# A nanobody against a CRM domain-containing protein from Bacilli

The surface covered by the nanobody spans two target loops, the helices that follow them and a short stretch of strand. One loop is rich in asparagine and glycine, while the other is acidic. The target is a CRM domain-containing protein from Bacilli, and the sequence may represent just one domain.

Target sequence: MNLTGKQKRFLRSKAHHLNPIFQIGKNGLNKEVIVQINEALEKRELIKVGLLQNTDEVAQDVADALEKEIGCNAVQVIGRVIVLFKKSNQEKYQRISTEIPRAK

Starting nanobody: EVQLVESGGGVVQPGGSLRLSCAASGSIDLESRVAWYRQAPGKQRELVALILFTGRTKSADSVKGRFTISRVNAKDTVYLQMNSLRPEDTALYYCYMRRGSLDGGSDYWGQGTLVTVSS

Here is the predicted structure of the unmutated complex.
């Protein structure tokens, strides 16, 4: 989804108080972790993913890979925390996506 | 079940080159840590190079600039290109993969392929 700067700022504000629900550590990023993150995005639309100190992964690399593999938006990368957004395919979970400021 | 099979080892003169291959049986799906380790006689096993799911690589200082790890996802294969080989590179080279979820994981090792650098 192509997000405007205004839309990204809205999503960062909504994410401000969220805690990471995934921690990427020794096992790093792989397809099993990507599936789990995508499943969480389908229900929550906006999540944080953290990287533990014991990982060899780099946050920006992980964010880029997640965008490519899932088709989500990494709306913020700060330190070891990544904020991800993806509109849910199920209307009952479309809460954040319905609140996004309209483009144009 | 993942099984790792190395190939490409052999005897080579100092300054020569070798390319090691590691083929994974089953779905490789490029796990989070795929690496080459080596163990020379009388020494501990050491990391030579690793490649992450994201494509980022790291290598030991002793081989930096001479060895390059790579992978080809379509072939489920990881390679180690070894250039400018030295006698101290003589070792048994192991392919390694760590596979798992956020909660746990498993280490997989190959049987090893011998590299001998001698004049």
């Amino acid at each position: 989804m192509n997000l405007t700067g205004k839309q990204k700022r809205f999503l960062r504000s909504k994410a401000h108080h969220l805690n990471p629900i995934f921690q990427i550590g020794k096992n790093g990023l792989n397809k099993e972790v990507i599936v789990q993150i995508n499943e969480a995005l389908e229900k929550r639309e906006l999540i944080k993913v953290g990287l533990l100190q014991n990982t060899d992964e780099v946050a920006q690399d992980v964010a880029d890979a997640l965008e490519k593999e899932i088709g989500c938006n990494a709306v913020q990368v700060i330190g070891r925390v990544i904020v991800l957004f993806k509109k849910s395919n199920q209307e009952k979970y479309q809460r954040i996506s319905t609140e996004i400021p309209r483009a144009k | 079940e993942v099984q790792l099979v190395e190939s490409g080892g052999g005897v080579v003169q100092p300054g020569g080159s070798l390319r090691l291959s590691c083929a994974a049986s089953g779905s490789i799906d490029l796990e989070s840590r795929v690496a080459w380790y080596r163990q020379a006689p009388g020494k501990q096993r050491e990391l030579v190079a690793l490649i992450l799911f994201t494509g980022r690589t790291k290598s030991a200082d002793s081989v930096k600039g001479r060895f390059t790890i790579s992978r080809v996802n379509a072939k489920d294969t990881v390679y180690l290109q070894m250039n400018s080989l030295r006698p101290e590179d003589t070792a048994l080279y192991y392919c390694y993969m760590r596979r798992g979820s956020l909660d746990g994981g498993s280490d997989y090792w190959g049987q090893g392929t011998l590299v001998t650098v001698s004049s």

All structures and outcomes here come from a prediction model's assessment of the interface, and none has been confirmed by experiment. Numbering is sequential along each chain and follows no antibody scheme. Mutations are always in the nanobody, and each candidate is compared with the parent sequence, the best design up to that point.

## Leu50 to Phe, Phe53 to Leu, Arg56 to Thr

In CDR2, Leu50 grazes target Asp56, and Phe53 rests against target Leu29, Asn30, Lys31, Ile34 and Glu69. Arg56 lies on target Val58 and forms a salt bridge with Asp61.

The candidate is a far poorer predicted binder, with no reliable pose. Losing an aromatic ring and a charge pair together is a plausible cause.

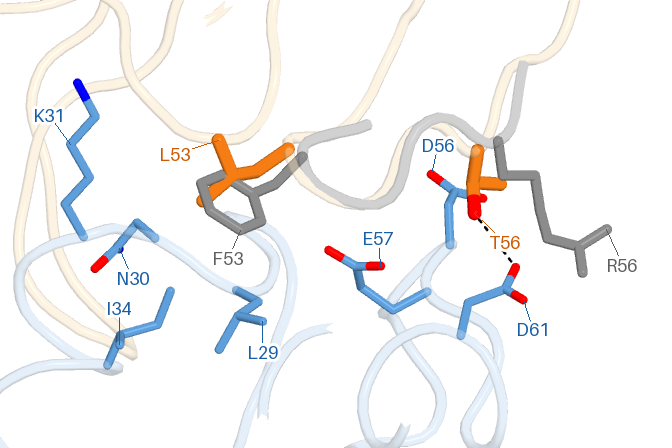
Phe53 to Leu and Arg56 to Thr near target Leu29, Ile34 and Asp61, with old side chains gray, new ones orange and target residues blue. Each close-up shows one of several predicted models, with close polar atoms joined by dashes; the text counts only contacts that most of the models share.

## Glu31 to Met, Arg98 to Asp, Gly100 to Val

Glu31 in CDR1 has no consistent partner. In CDR3, Arg98 hydrogen-bonds to target Asn27, and the Gly100 backbone to target Asn30.

Computed binding goes down, and the model cannot place the nanobody with confidence. Aspartate reverses a charge and shortens the reach, while valine may restrict a backbone that needs glycine's freedom.

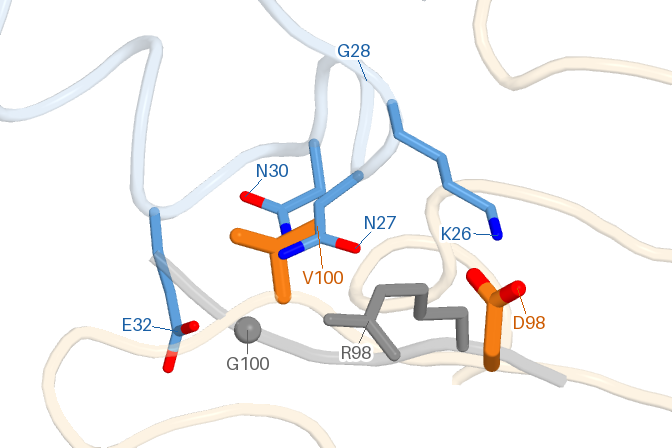
Gly100 to Val and Arg98 to Asp beside target Asn27 and Asn30.

## Arg56 to His, Arg98 to Tyr, Gly100 to Gln

Arg56 pairs with target Asp61, while Arg98 and Gly100 bond to target Asn27 and Asn30, respectively.

Predicted affinity is much lower, and no dependable complex emerges. Histidine, short and mostly neutral, probably cannot keep the salt bridge, though the CDR3 mutations could matter as much.

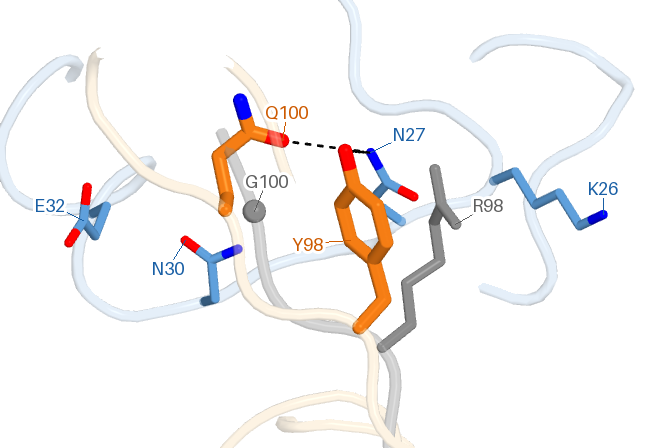
Gly100 to Gln and Arg98 to Tyr near target Lys26, Asn27 and Asn30.

## Phe53 to Asn, Thr54 to Asn, Ser101 to Arg

Phe53 covers target Leu29 and Ile34, Thr54 leans on target Asp61, and the backbone of Ser101 in CDR3 bonds to target Asn27.

By the model, this candidate is far less likely to bind, and its position is uncertain. Asparagine is a poor cover for hydrophobic residues, and arginine may be too large at 101.

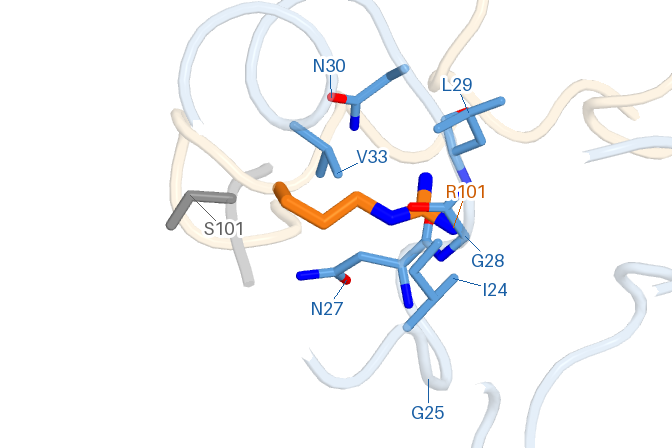
Ser101 to Arg, laid onto the parent's pose, near target Asn27, Gly28 and Val33.

## Glu31 to Met

Here the only mutation is at Glu31, which holds no steady contact with the target.

The candidate is a better predicted binder and becomes the parent sequence. Met31 only brushes target Leu29 and Asn30, but hydrogen bonds appear elsewhere: Asp29 to target Lys31 between backbones, Leu30 to target Asn30 through backbone, and Thr54 to target Glu57. Removing an unpaired charge may let the loops settle closer. The earlier loss involving Met31 therefore probably came from its CDR3 companions.

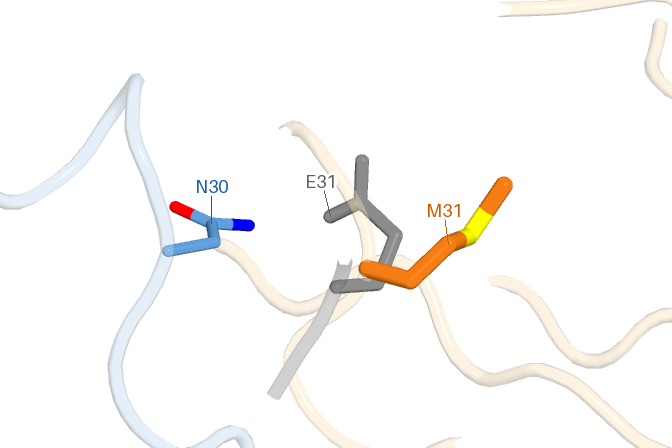
Glu31 to Met beside target Asn30.

## Ser32 to Arg, Leu52 to Ile, Thr54 to Asp

Ser32 in CDR1 bonds to the backbone of target Asn27 and sits against Gly28. Leu52 rests on target Asp56 and Glu57. Thr54 bonds to that glutamate and also contacts target Asp61 and Val62.

Computed binding drops sharply, leaving no trustworthy pose. Arginine may crowd the target's loop, and aspartate at 54 would put a negative charge among acidic target residues.

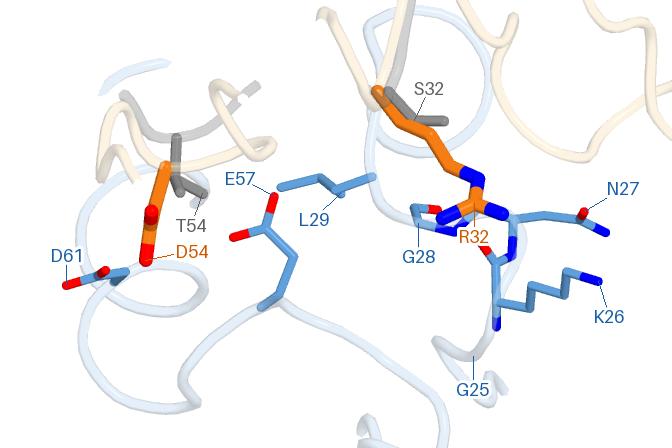
Ser32 to Arg and Thr54 to Asp, laid onto the parent's pose, near target Asn27, Gly28, Glu57 and Asp61.

## Leu52 to Ile

Leu52, lying against target Asp56 and Glu57, now changes alone.

This candidate is superior by the score, and Ile52 is carried forward. It touches the same residues, while Phe53 and Thr54 gain backbone hydrogen bonds to target Glu57. Isoleucine branches close to the main chain and may adjust the shape of CDR2. The previous loss now points to the mutations at 32 or 54.

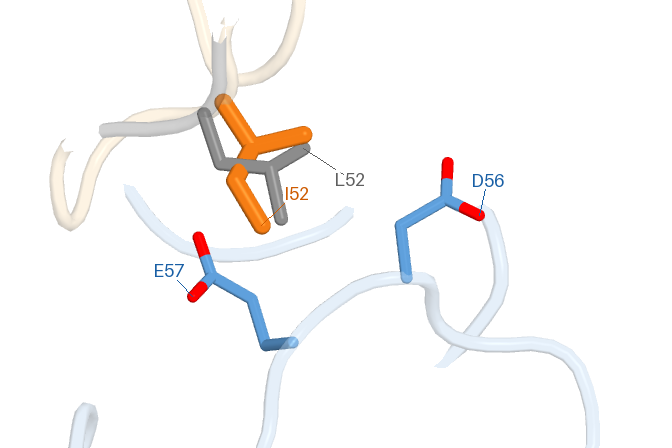
Leu52 to Ile against target Asp56 and Glu57.

## Ser32 to Tyr, Gly104 to Asn, Gly105 to Gln

All three positions face target Asn27. Ser32 bonds to its backbone, Gly104 in CDR3 makes a backbone hydrogen bond to it, and Gly105 skims it.

The result is a much poorer predicted binder with no settled pose. As with arginine, a large residue at 32 may not fit against target Gly28, although the glycine replacements could contribute.

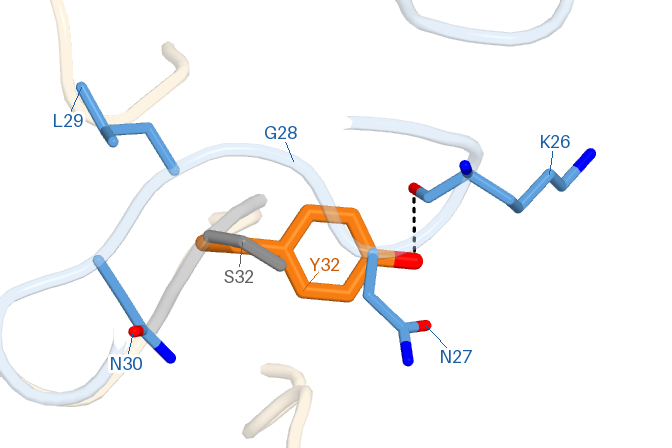
Ser32 to Tyr beside target Asn27, Gly28 and Leu29.

## Arg33 to Lys, Arg98 to Lys, Leu102 to Phe

Arg33 in CDR1 forms a salt bridge with target Asp56, and Arg98 bonds to target Asn27. In this parent, Leu102 in CDR3 rests on target Gln36.

Predicted affinity is higher, so all three mutations enter the parent sequence. Lys33 keeps the salt bridge, Lys98 only grazes target Lys26 and Asn27, and Phe102 spreads over target Phe22, Gln23, Val33 and Gln36. The ring's broader hydrophobic contact is an attractive explanation, but no candidate tests it alone.

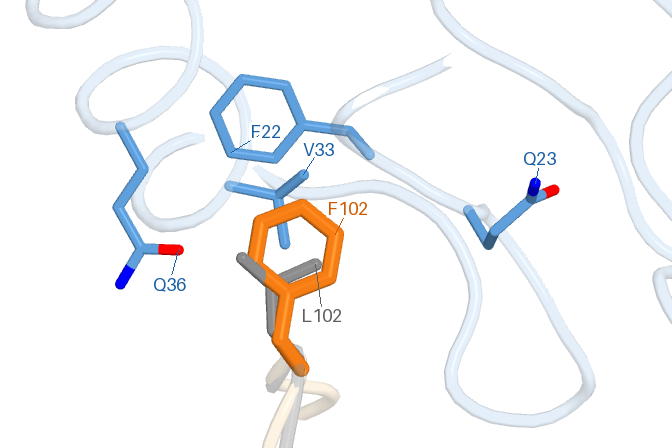
Leu102 to Phe among target Phe22, Gln23, Val33 and Gln36.

## Lys58 to Phe

Lys58 in CDR2 began in a salt bridge with target Asp56 but now makes only glancing contact.

Computed binding is essentially unchanged, and lysine stays. The new ring lies against the aspartate, apparently trading one minor interaction for another.

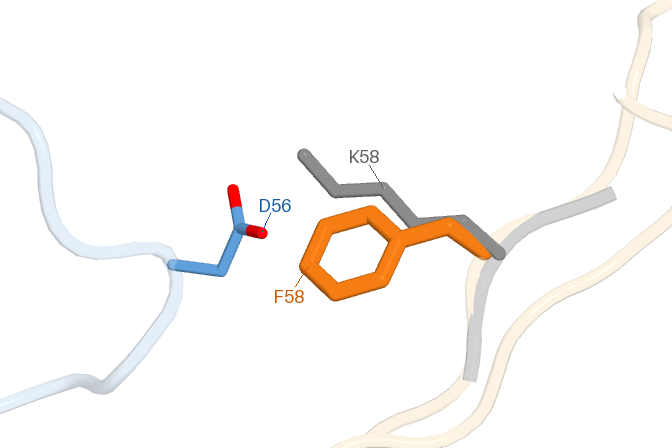
Lys58 to Phe next to target Asp56.

## Ser101 to Phe, Gly104 to Asp, Gly105 to Glu

Ser101 and Gly104 both make backbone hydrogen bonds to target Asn27, which Gly105 touches lightly.

The candidate is far inferior by the score and has no reliable placement. A ring at 101 may push CDR3 off the target's loop, though the adjacent new acids cannot be excluded.

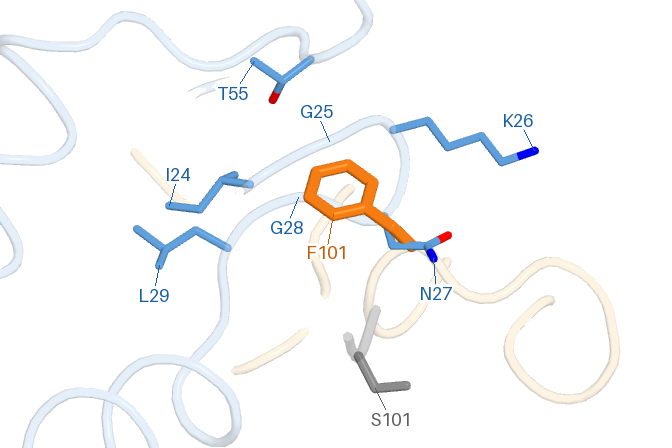
Ser101 to Phe, laid onto the parent's pose, near target Ile24, Asn27 and Gly28.

## Asp29 to Arg, Arg56 to Lys, Ser101 to Tyr

Asp29 in CDR1 lies against target Lys31, their backbones hydrogen-bonded. Arg56 contacts target Val58 and Asp61, and Ser101 bonds to target Asn27.

The model finds binding much less likely and offers no convincing complex. Bulk at 101 is again a suspect, and arginine at 29 could repel the target's lysine.

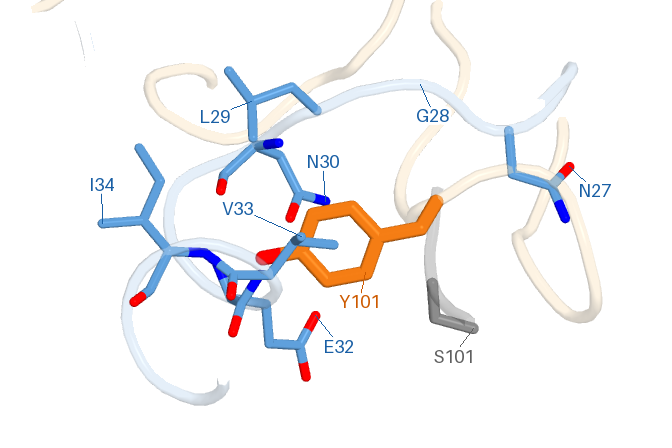
Ser101 to Tyr, laid onto the parent's pose, near target Asn27, Asn30 and Val33.

## Ile52 to Leu

This mutation restores the starting residue where Ile52 meets target Asp56 and Glu57.

Predicted affinity is about level, and the parent keeps isoleucine. Leucine contacts the same residues, but the backbone bonds from Phe53 and Thr54 to target Glu57 disappear. Those bonds thus seem dispensable here, and the contacts do not explain why isoleucine helped earlier.

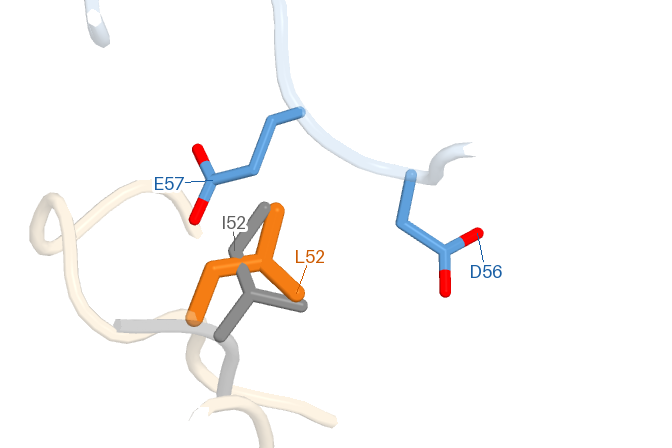
Ile52 to Leu against target Asp56 and Glu57.

## Asp29 to Ala, Ser32 to Gly, Phe53 to Tyr

Asp29 rests on target Lys31, and Ser32 bonds to target Asn27 while contacting Gly28 and Leu29. Phe53 covers target Leu29, Asn30, Lys31 and Ile34.

This is a poorer predicted binder. Ala29 keeps only the backbone bond, and Gly32 just brushes the target's loop. Tyr53 gains a hydrogen bond to target Glu69 but leaves Lys31, while Lys58 regains its salt bridge. Trimming both CDR1 side chains may cost more than these gains repay.

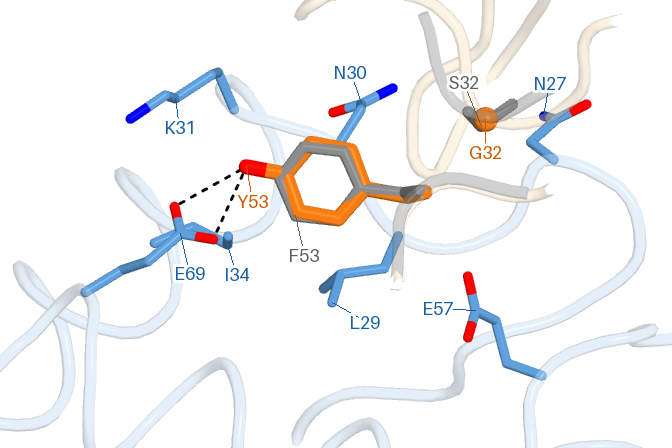
Phe53 to Tyr and Ser32 to Gly near target Asn27, Leu29, Ile34 and Glu69.

## Asp29 to Gln, Arg99 to Tyr, Ser101 to Tyr

Asp29 contacts target Lys31, Arg99 in CDR3 forms a salt bridge with target Glu32, and Ser101 bonds to target Asn27.

Computed binding falls steeply, and the pose becomes unreliable. Tyrosine cannot preserve the charge pair at 99, and a large residue at 101 once more accompanies a heavy loss.

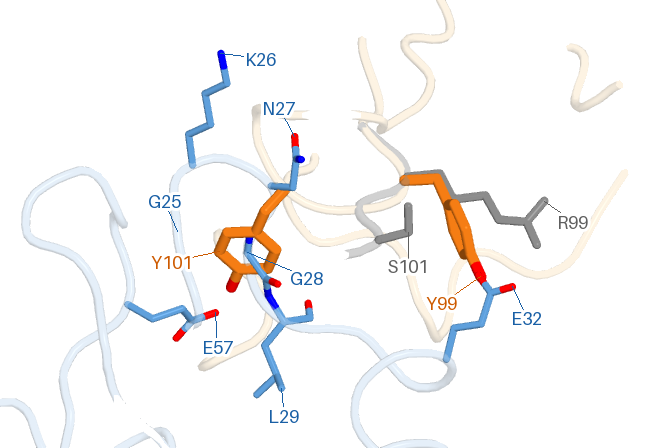
Ser101 to Tyr and Arg99 to Tyr, laid onto the parent's pose, near target Asn27 and Glu32.

## Leu30 to Asn, Gly104 to Glu, Gly105 to Ser

Leu30 in CDR1 makes a backbone bond to target Asn30 and leans on target Glu32. Gly104 bonds to target Asn27, with Gly105 just touching it.

By the model, the candidate is more likely to bind, and it becomes the parent sequence. The nanobody's new Asn30 keeps the backbone bond, lies against target Asn30 and Lys31, and adds a hydrogen bond to the Lys31 backbone. Glu104 and Ser105 contact the target as the glycines did. Elsewhere, Lys58 pairs with target Asp56 and Phe102 reaches target Ile37, while Asp29 loses its packing against Lys31.

An amide may suit this polar spot better than leucine, though the gain belongs to the set. Evidently neither 104 nor 105 has to be glycine.

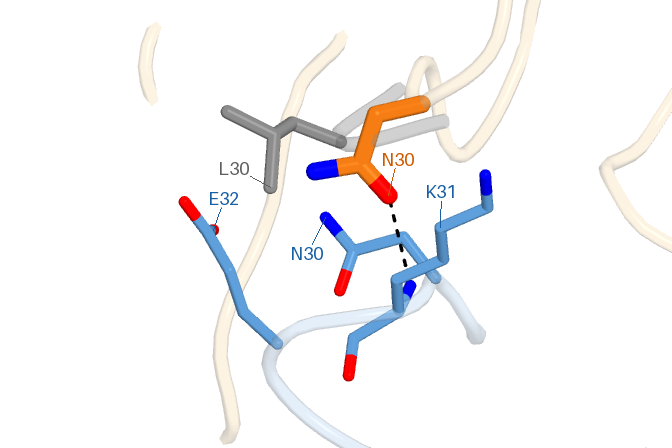
Leu30 to Asn beside target Asn30, Lys31 and Glu32.

## Ile52 to Leu, Glu104 to Ser, Ser105 to Gly

Ile52 rests on target Asp56 and Glu57. Glu104 makes a backbone bond to target Asn27, which Ser105 grazes.

The candidate is comparable by the score, so the parent stands. The mutated positions keep their contacts, although the CDR2 backbone bonds to target Glu57 and the Lys58 salt bridge vanish. Position 104 probably tolerates the exchange because it bonds through its main chain.

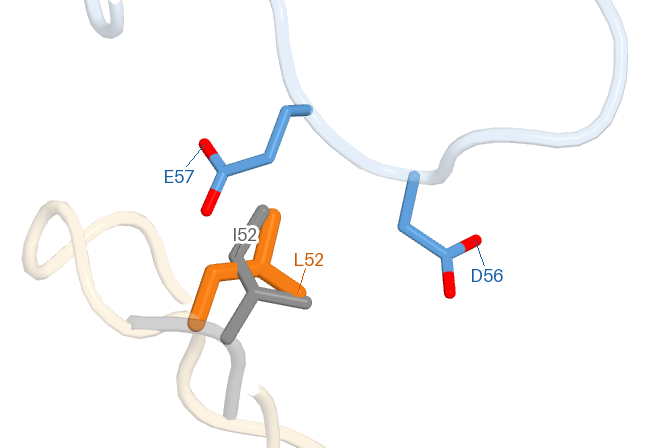
Ile52 to Leu beside target Asp56 and Glu57.

## Ser32 to Ala, Phe53 to Tyr, Lys58 to Arg

Ser32 bonds to target Asn27 and sits on Gly28, Phe53 covers target Leu29 and Ile34, and Lys58 pairs with target Asp56.

Predicted affinity hardly moves, and none of these mutations is kept. Ala32 still contacts Gly28 without the hydrogen bond, Tyr53 adds a bond to target Glu69, and Arg58 bonds to the Asp56 backbone. Among other shifts, Asp29 gains a salt bridge to target Lys31, while the nanobody's Asn30 and Glu104 lose backbone bonds. Gains and losses may cancel, and small size appears to matter more at 32 than the hydroxyl.

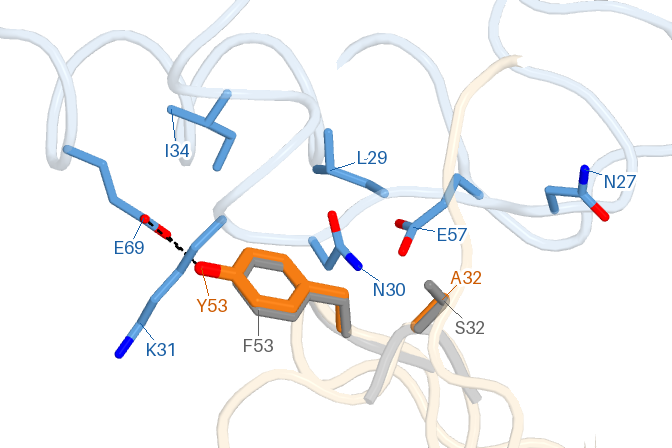
Phe53 to Tyr and Ser32 to Ala near target Asn27, Leu29, Ile34 and Glu69.

## The final design and what the target wants

The best design carries Leu30 to Asn, Glu31 to Met, Arg33 to Lys, Leu52 to Ile, Arg98 to Lys, Leu102 to Phe, Gly104 to Glu and Gly105 to Ser. It is a far better predicted binder than the starting nanobody, with a confidently modelled interface.

Final nanobody: EVQLVESGGGVVQPGGSLRLSCAASGSIDNMSKVAWYRQAPGKQRELVALIIFTGRTKSADSVKGRFTISRVNAKDTVYLQMNSLRPEDTALYYCYMKRGSFDESSDYWGQGTLVTVSS

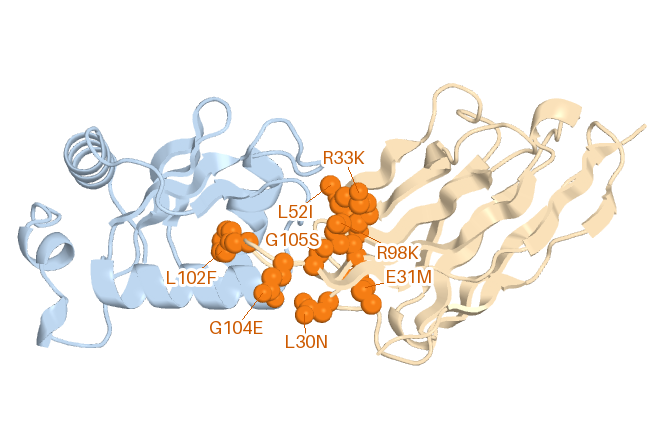
The whole final complex, with the target pale blue, the nanobody pale orange and side chains that differ from the start as orange spheres.

The predictions favor a close fit to the target's loop from Asn27 to Asn30, held largely by backbone hydrogen bonds from nanobody positions 30, 100, 101 and 104. The preferred sequence has asparagine at 30, methionine in place of the unpaired acid at 31, lysine at 98 and small residues at 32, 100 and 101.

On either side, the predictions favor aromatic rings: nanobody position 53 over target Leu29 and Ile34, and 102 over target Phe22, Val33 and Ile37. At the acidic patch, they favor Lys33 facing target Asp56, Arg56 facing target Asp61 and Thr54 bonding to target Glu57. Positions 52, 58, 104 and 105 allow some variety.

The changes to avoid are bulk at 32, 100 or 101, loss of the ring at 53, an acid at 54 or 98, and replacement of Arg56. Each was tried only alongside other mutations, so these cautions are inferences from the predicted losses.